# Nanobody substitutions against a peptidase A2 domain-containing protein

Target, a peptidase A2 domain-containing protein from Acidimicrobiales: MPPTWEYPHEDLGEPVHVDGSPVLRPVVPLIVTAGMPAVLGVIDSGSPISVANADLFALLGIDIDLDQPAYGIPLSVGGGFERTPVFLVDLELRPPAGIDQANARWSLHLGARRRWRLPFAVLLGQRGWFDSFPTRIDATSSTVELPGSAAARK

Starting nanobody, numbered sequentially along the chain: EVQLQESGGGLVQAGGSLRLSCAASGRLKQSPFDGWFRQAPGKEREFVAEIQDDESGNYYADSVKGRFTISRDNAKNTVYLQMNSLKPEDTAVYYCAAQRATQTNMPYWGQGTQVTVSS

In silico complex, binder last:
């Protein structure tokens, strides 16, 4: 039976509480293309969809201006909606250190957001992450977990 | 903006050792990933080793496991690659890469350092 894949939460350097204490984020390492370092994906159960820094899409071989998206969605930006092109892409999840399993490769719909200013590359929401990976998030131990069997089935 | 500078490359005989260094400068907050990649002539760049910020573990390509060791000196903002038992197949330009999470989350690359292993 494959071991549980467990990842620590990370301090992303975000401005947080007035007392200066850090708020750790549940993150996973994502391989976008071979030969490049992993990027951070933040696990966000409050997001209905998954989105990413638009600059990432060139590394996936996608020209977000010229290639036909799967669809477009309006996303709330400040007080209005901005249309976001959504592409069907493949990503790879790298196992935790010490786990002798292959990366988990899976397909998801990923929205391309321009003018990305977040300290992570991908926001992983209900569609794209939670519909693919059973996930346990525990802020008291600062961990995110998924079954190694779910990663192996990918 | 982050800048990476590799050093420590050179010519070495098979079976020998080298230690590569990658010093980071510029606007550094934190990086969950620091790593080494290499590219031999006519081949694609390939992963060599990676270390995480919290020392939760290191990753190594199968071809270098047991021979190469990645480490970090946070006080110097420097990542090291200790390369032992070098083989001619290790000949490549070695690049360090880092993700420094500030205003951008795309990886930063050094200029590379040449490692040549003679038989």

All structures, and all verdicts on whether a substitution helps, harms or maintains binding, are computed rather than measured.

## p.Phe33Met/p.Tyr59Lys

Nanobody Phe33 (CDR1) contacts target Pro29, Ala38 and Leu40, while Tyr59 (CDR2) lies against target Arg94, Pro96 and Ala97, hydrogen-bonding to Ala97's backbone. What if both rings go?

Predicted binding is far weaker, with no reliable placement. Lysine may fit poorly beside the target's positive Arg94.

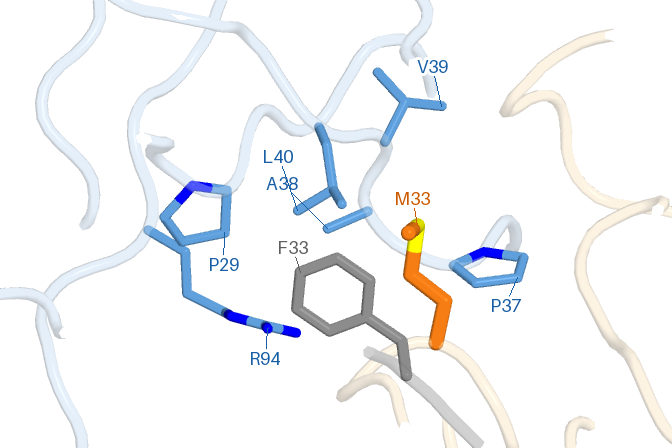
Nanobody p.Phe33Met near target Pro29, Ala38 and Leu40, with the old side chain gray, the new one orange and target residues blue. Here and below, any dashes link polar atoms that lie close in one sampled model; the discussion ignores those that don't recur across predictions.

## p.Gln30Ser/p.Phe33Tyr

In CDR1, Gln30 rests against target Asp11, Leu12 and Gly13. What follows from shortening it and giving Phe33 a hydroxyl?

The mutant is comparable by the score, so the parent sequence stays. Ser30 only grazes target Asp11, while Tyr33 preserves the ring's contacts.

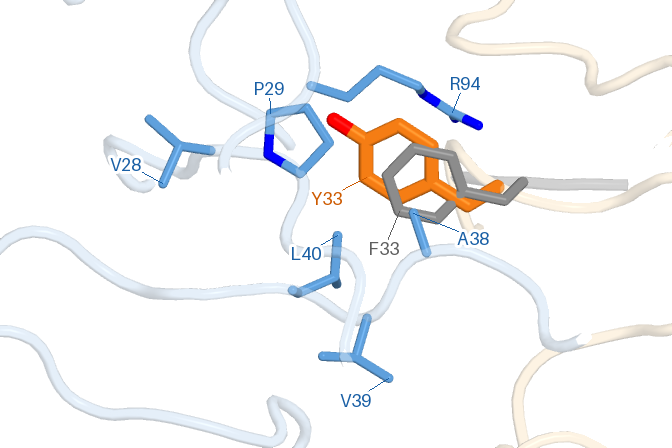
p.Phe33Tyr with target Pro29, Ala38 and Leu40.

## p.Gly57Tyr/p.Asn105Thr

Gly57 (CDR2) brushes target Ala97. Asn105 (CDR3) hydrogen-bonds to target Asn53 and the Leu118 and Phe120 backbones, and touches Phe120 and Ala121. How do tyrosine and threonine compare?

They are inferior by the score, and the docking is uncertain. Crowding at 57 or lost hydrogen bonds at 105 could be responsible.

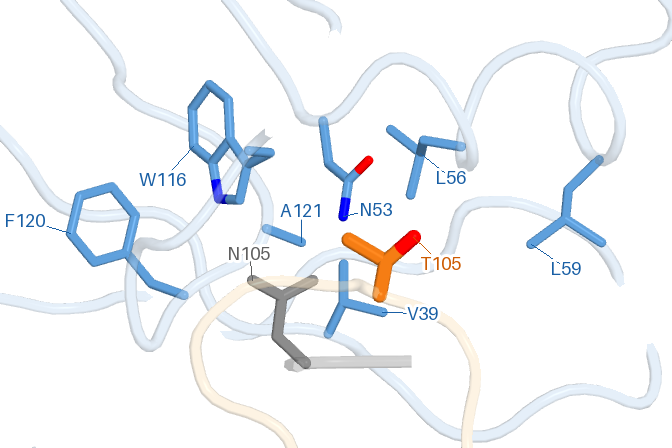
p.Asn105Thr laid onto the parent's pose, near target Asn53, Phe120 and Ala121.

## p.Pro32Trp/p.Gly57Trp

Pro32 (CDR1) meets target Leu40, and Gly57 skims target Ala97. What do two tryptophans do?

Predicted binding is weaker, without a dependable pose. Both mutants with a ring at 57 lose ground, hinting that it needs to stay small.

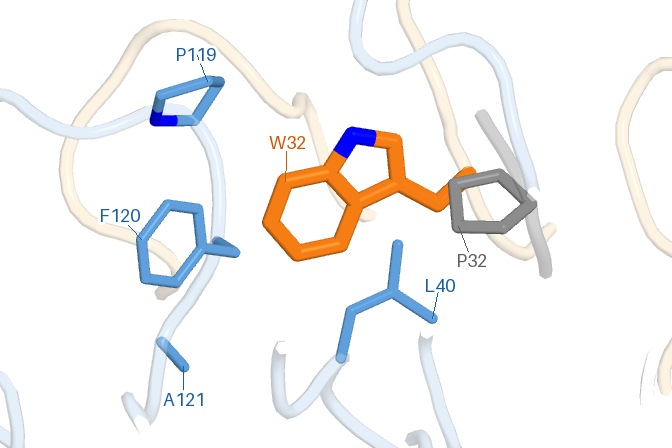
p.Pro32Trp near target Leu40 and Pro119.

## p.Asp54Ser/p.Pro107Glu

Asp54 (CDR2) sits near the like-charged target Glu10, and Pro107 (CDR3) rests on target Met36 and Pro37. What happens when one acid leaves and another arrives?

This mutant is far inferior by the score and cannot be placed with confidence. A charge against that nonpolar patch probably outweighs any relief near Glu10.

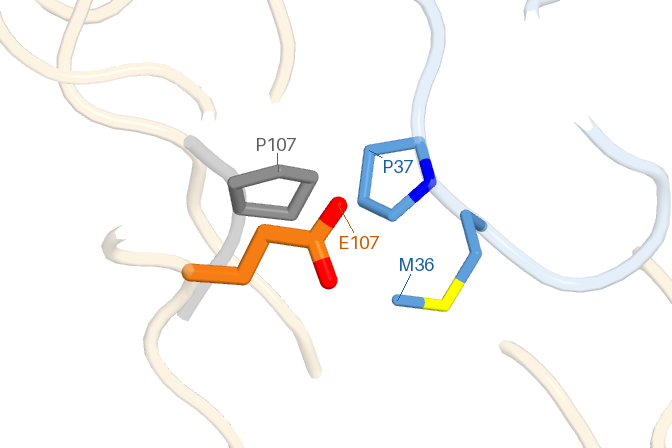
p.Pro107Glu beside target Met36 and Pro37.

## p.Pro32Tyr/p.Asn105Leu

Pro32 contacts target Leu40, while Asn105 bonds to target Asn53 and nearby backbone. How do an aromatic and an aliphatic replacement fare?

Predicted binding is stronger, and this becomes the parent sequence. Tyr32 covers target Val39 and Leu40, and Leu105 nestles against target Val39, Asn53, Asp55 and Leu56. Burying nonpolar surface plausibly repays the lost hydrogen bonds, though neither substitution is tested alone.

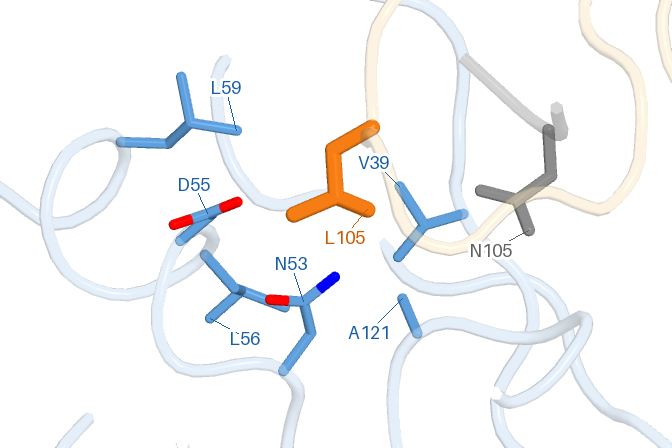
p.Asn105Leu, with the old binder laid onto the new pose, near target Val39, Asn53, Asp55 and Leu56.

## p.Ala101Arg/p.Thr102Gly

In CDR3, Ala101 touches target Leu12, and Thr102 grazes target Leu118, Pro119 and Phe120. What comes of lengthening one and trimming the other?

The pair is superior by the score and is carried forward. Arg101 lies against target Asp11 and hydrogen-bonds to its backbone, while Gly102 skims target Leu12 and Pro119. A positive residue likely suits this acidic loop, and glycine may ease the approach.

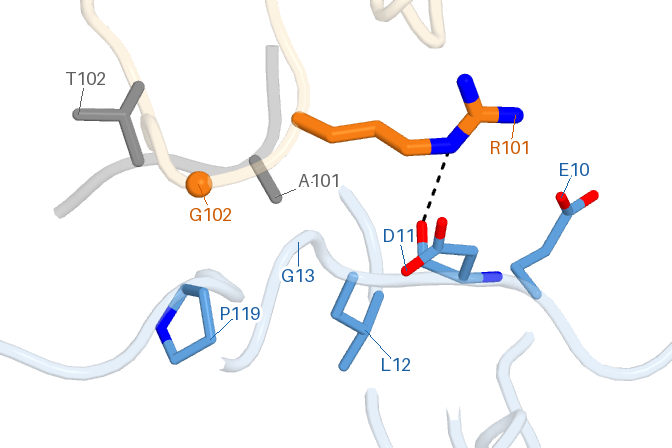
p.Ala101Arg/p.Thr102Gly near target Glu10, Asp11, Leu12 and Pro119.

## p.Gly102Ala/p.Pro107Ala

Gly102 lightly touches target Leu12 and Pro119, and Pro107 covers target Met36 and Pro37. What does alanine do at both?

Predicted binding is weaker. Ala102 makes no lasting contact, and Ala107 retains only Pro37. Reduced nonpolar cover or altered loop shape may explain it.

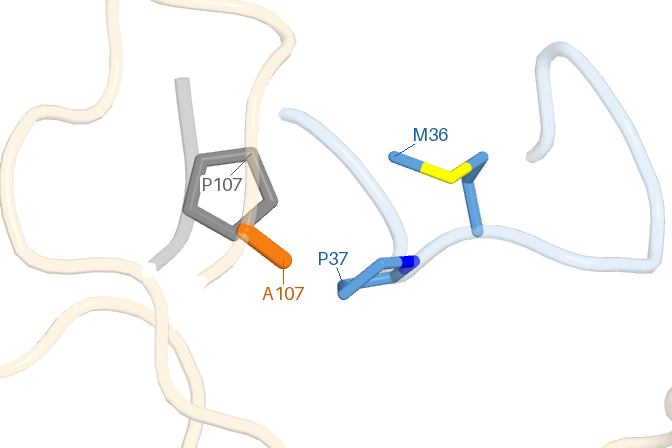
p.Pro107Ala beside target Met36 and Pro37.

## p.Ser56Gly/p.Arg101Lys

Ser56 (CDR2) brushes target Ala97, and Arg101 engages target Asp11. How do glycine and lysine compare?

Predicted binding is essentially unchanged, so the parent sequence remains. Gly56 stays peripheral and Lys101 keeps the bond to Asp11's backbone, suggesting either positive residue can serve.

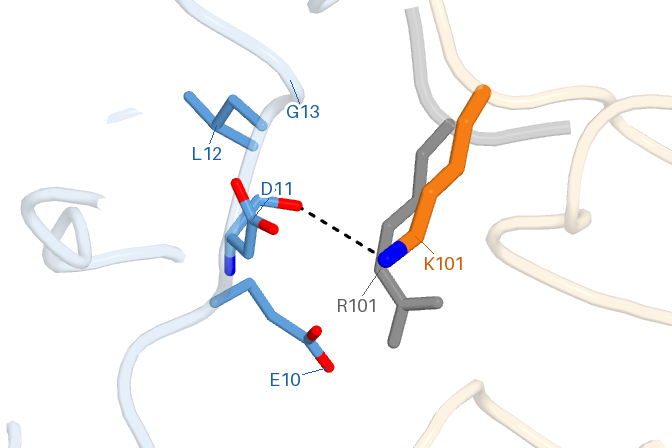
p.Arg101Lys beside target Glu10 through Gly13.

## p.Tyr32Phe/p.Tyr59Phe

Tyr32 contacts target Leu40; Tyr59 spans target Arg94, Pro96 and Ala97, bonding to Ala97's backbone. Do their hydroxyls matter?

The mutant is equivalent by the score and is not adopted. Both rings keep their packing while the hydrogen bond disappears, so the rings appear to matter more.

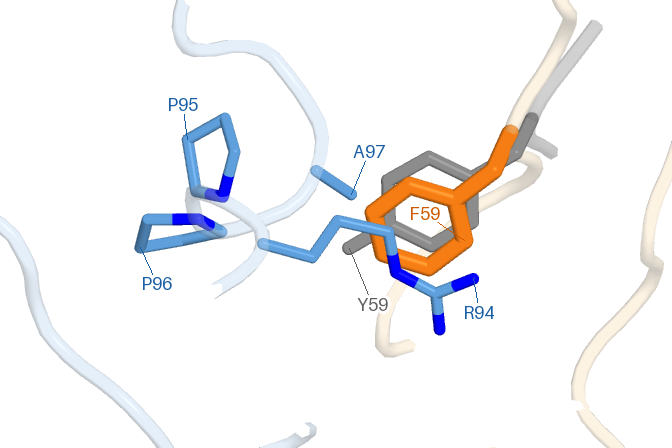
p.Tyr59Phe with target Arg94 through Ala97.

## p.Ser56Asn/p.Tyr59Pro

Ser56 skims target Ala97, beside Tyr59's broader contact with that loop. What do asparagine and proline bring?

The result is inferior by the score. Asn56 still just brushes Ala97, and Pro59 scarcely reaches target Arg94 and Ala97. Losing the aromatic face is the likelier cause.

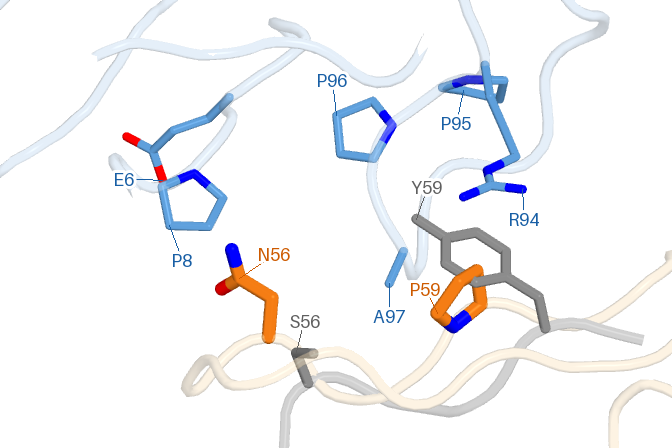
p.Ser56Asn/p.Tyr59Pro near target Arg94, Pro96 and Ala97.

## p.Tyr59Ser/p.Thr104Phe

Tyr59 covers the target's Arg94 loop, while Thr104 (CDR3) meets target Phe120 and Ala121. What if 59 loses a ring and 104 gains one?

Predicted binding is much weaker, and no trustworthy pose emerges. Each nonaromatic replacement at 59 accompanies a loss, though Phe104 could also crowd the interface.

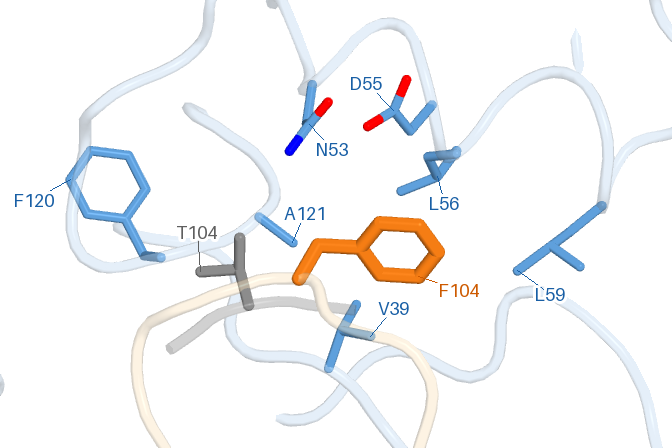
p.Thr104Phe near target Leu56, Phe120 and Ala121.

## p.Phe33Gln/p.Gln52Lys

Phe33 now rests on target Pro37, and Gln52 (CDR2) has no consistent target contact. How do glutamine and lysine perform?

They are superior by the score and enter the parent sequence. Lys52 forms a salt bridge with target Glu10, which nanobody Tyr32 also hydrogen-bonds. Gln33 only grazes target Ala38 and Arg94, so the charge pairing is the likelier benefit.

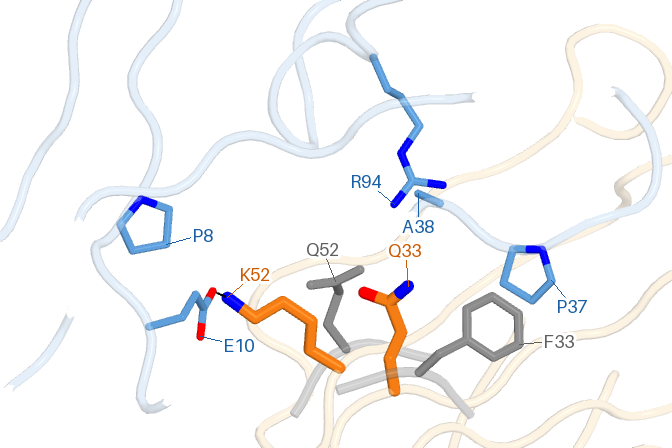
p.Phe33Gln/p.Gln52Lys near target Glu10, Ala38 and Arg94.

## p.Lys52Ala/p.Gln99Tyr

Lys52 pairs with target Glu10, while Gln99 (CDR3) touches target Pro37 and hydrogen-bonds to Ala38's backbone. What do alanine and tyrosine change?

Predicted binding is far weaker. Ala52 loses contact, Tyr99 keeps only Pro37, and Tyr32 leaves target Glu10 and Leu40. Nanobody Arg101 picks up Glu10, apparently without compensating for those losses.

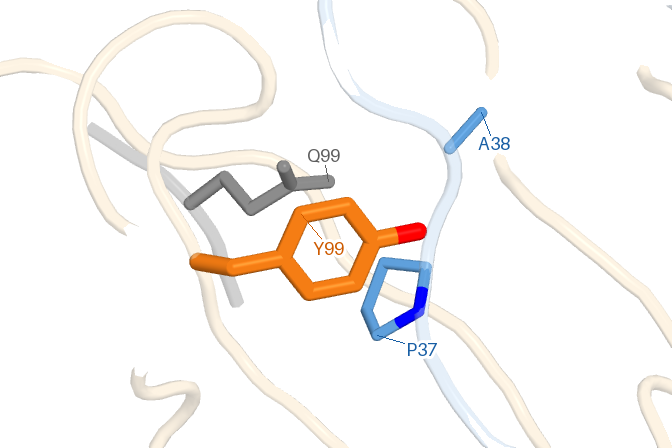
p.Gln99Tyr beside target Pro37 and Ala38.

## p.Tyr32Glu/p.Gln99Gly

Tyr32 engages target Glu10 and Leu40, and Gln99 holds target Pro37 and Ala38. How do glutamate and glycine fare?

By the score, the mutant is greatly inferior. Neither new residue maintains a target contact. Glu32 may be repelled by Glu10, and glycine lacks the amide that probably bonds to Ala38.

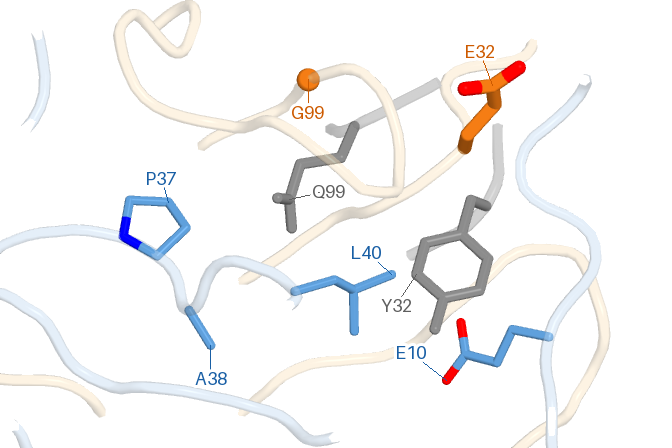
p.Tyr32Glu/p.Gln99Gly near target Glu10, Pro37, Ala38 and Leu40.

## p.Asn58Thr/p.Tyr59Trp

Asn58 (CDR2) grazes target Ala97, and Tyr59 lies across target Arg94, Pro96 and Ala97. What follows from threonine and a larger ring?

Predicted binding is stronger, and both are kept. Trp59 covers Arg94 and Ala97 and hydrogen-bonds to target Pro95's backbone, while nanobody Arg101 gains a salt bridge with target Glu10. Thr58 has no stable contact, so the indole probably contributes more.

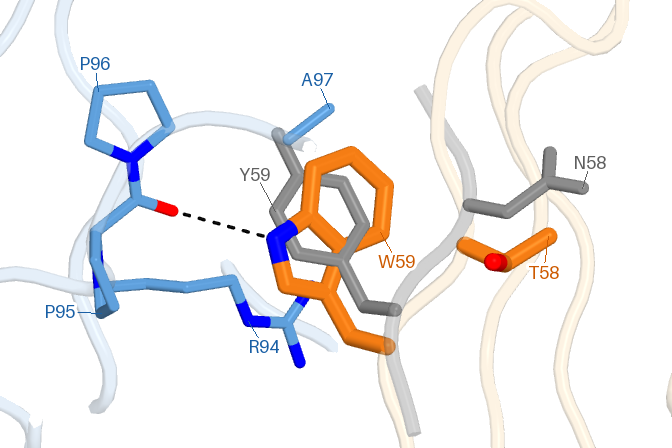
p.Asn58Thr/p.Tyr59Trp with target Arg94 through Ala97.

## What this target wants

The best design carries p.Pro32Tyr/p.Phe33Gln/p.Gln52Lys/p.Asn58Thr/p.Tyr59Trp/p.Ala101Arg/p.Thr102Gly/p.Asn105Leu. It is far superior to the start by the score, with a confidently modelled interface.

Final sequence: EVQLQESGGGLVQAGGSLRLSCAASGRLKQSYQDGWFRQAPGKEREFVAEIKDDESGTWYADSVKGRFTISRDNAKNTVYLQMNSLKPEDTAVYYCAAQRRGQTLMPYWGQGTQVTVSS

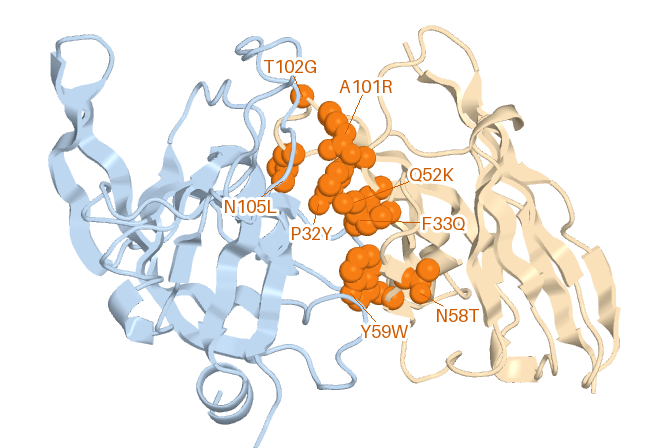
The whole final complex, with the target pale blue, the nanobody pale orange and side chains differing from the start as orange spheres.

The predictions favor positive residues at nanobody 52 and 101, facing target Glu10 and Asp11, with Gly102 bonding backbone to backbone with target Leu12. They favor tyrosine or phenylalanine at 32 against target Leu40, an aromatic at 59 along target Arg94, and leucine at 105 against target Leu56 and Leu59.

The target's Met36–Pro37 patch suits nonpolar cover from nanobody Phe37, Met106, Pro107 and Trp109. Around it, nanobody Gln99 and Glu50 hydrogen-bond to target Ala38's backbone, and Glu50 pairs with target Arg94.

The predictions argue against acids at 32 or 107, rings at 57 or 104, nonaromatic residues at 59, and replacing Gln99. Because substitutions come in pairs, these single-position preferences remain inferences.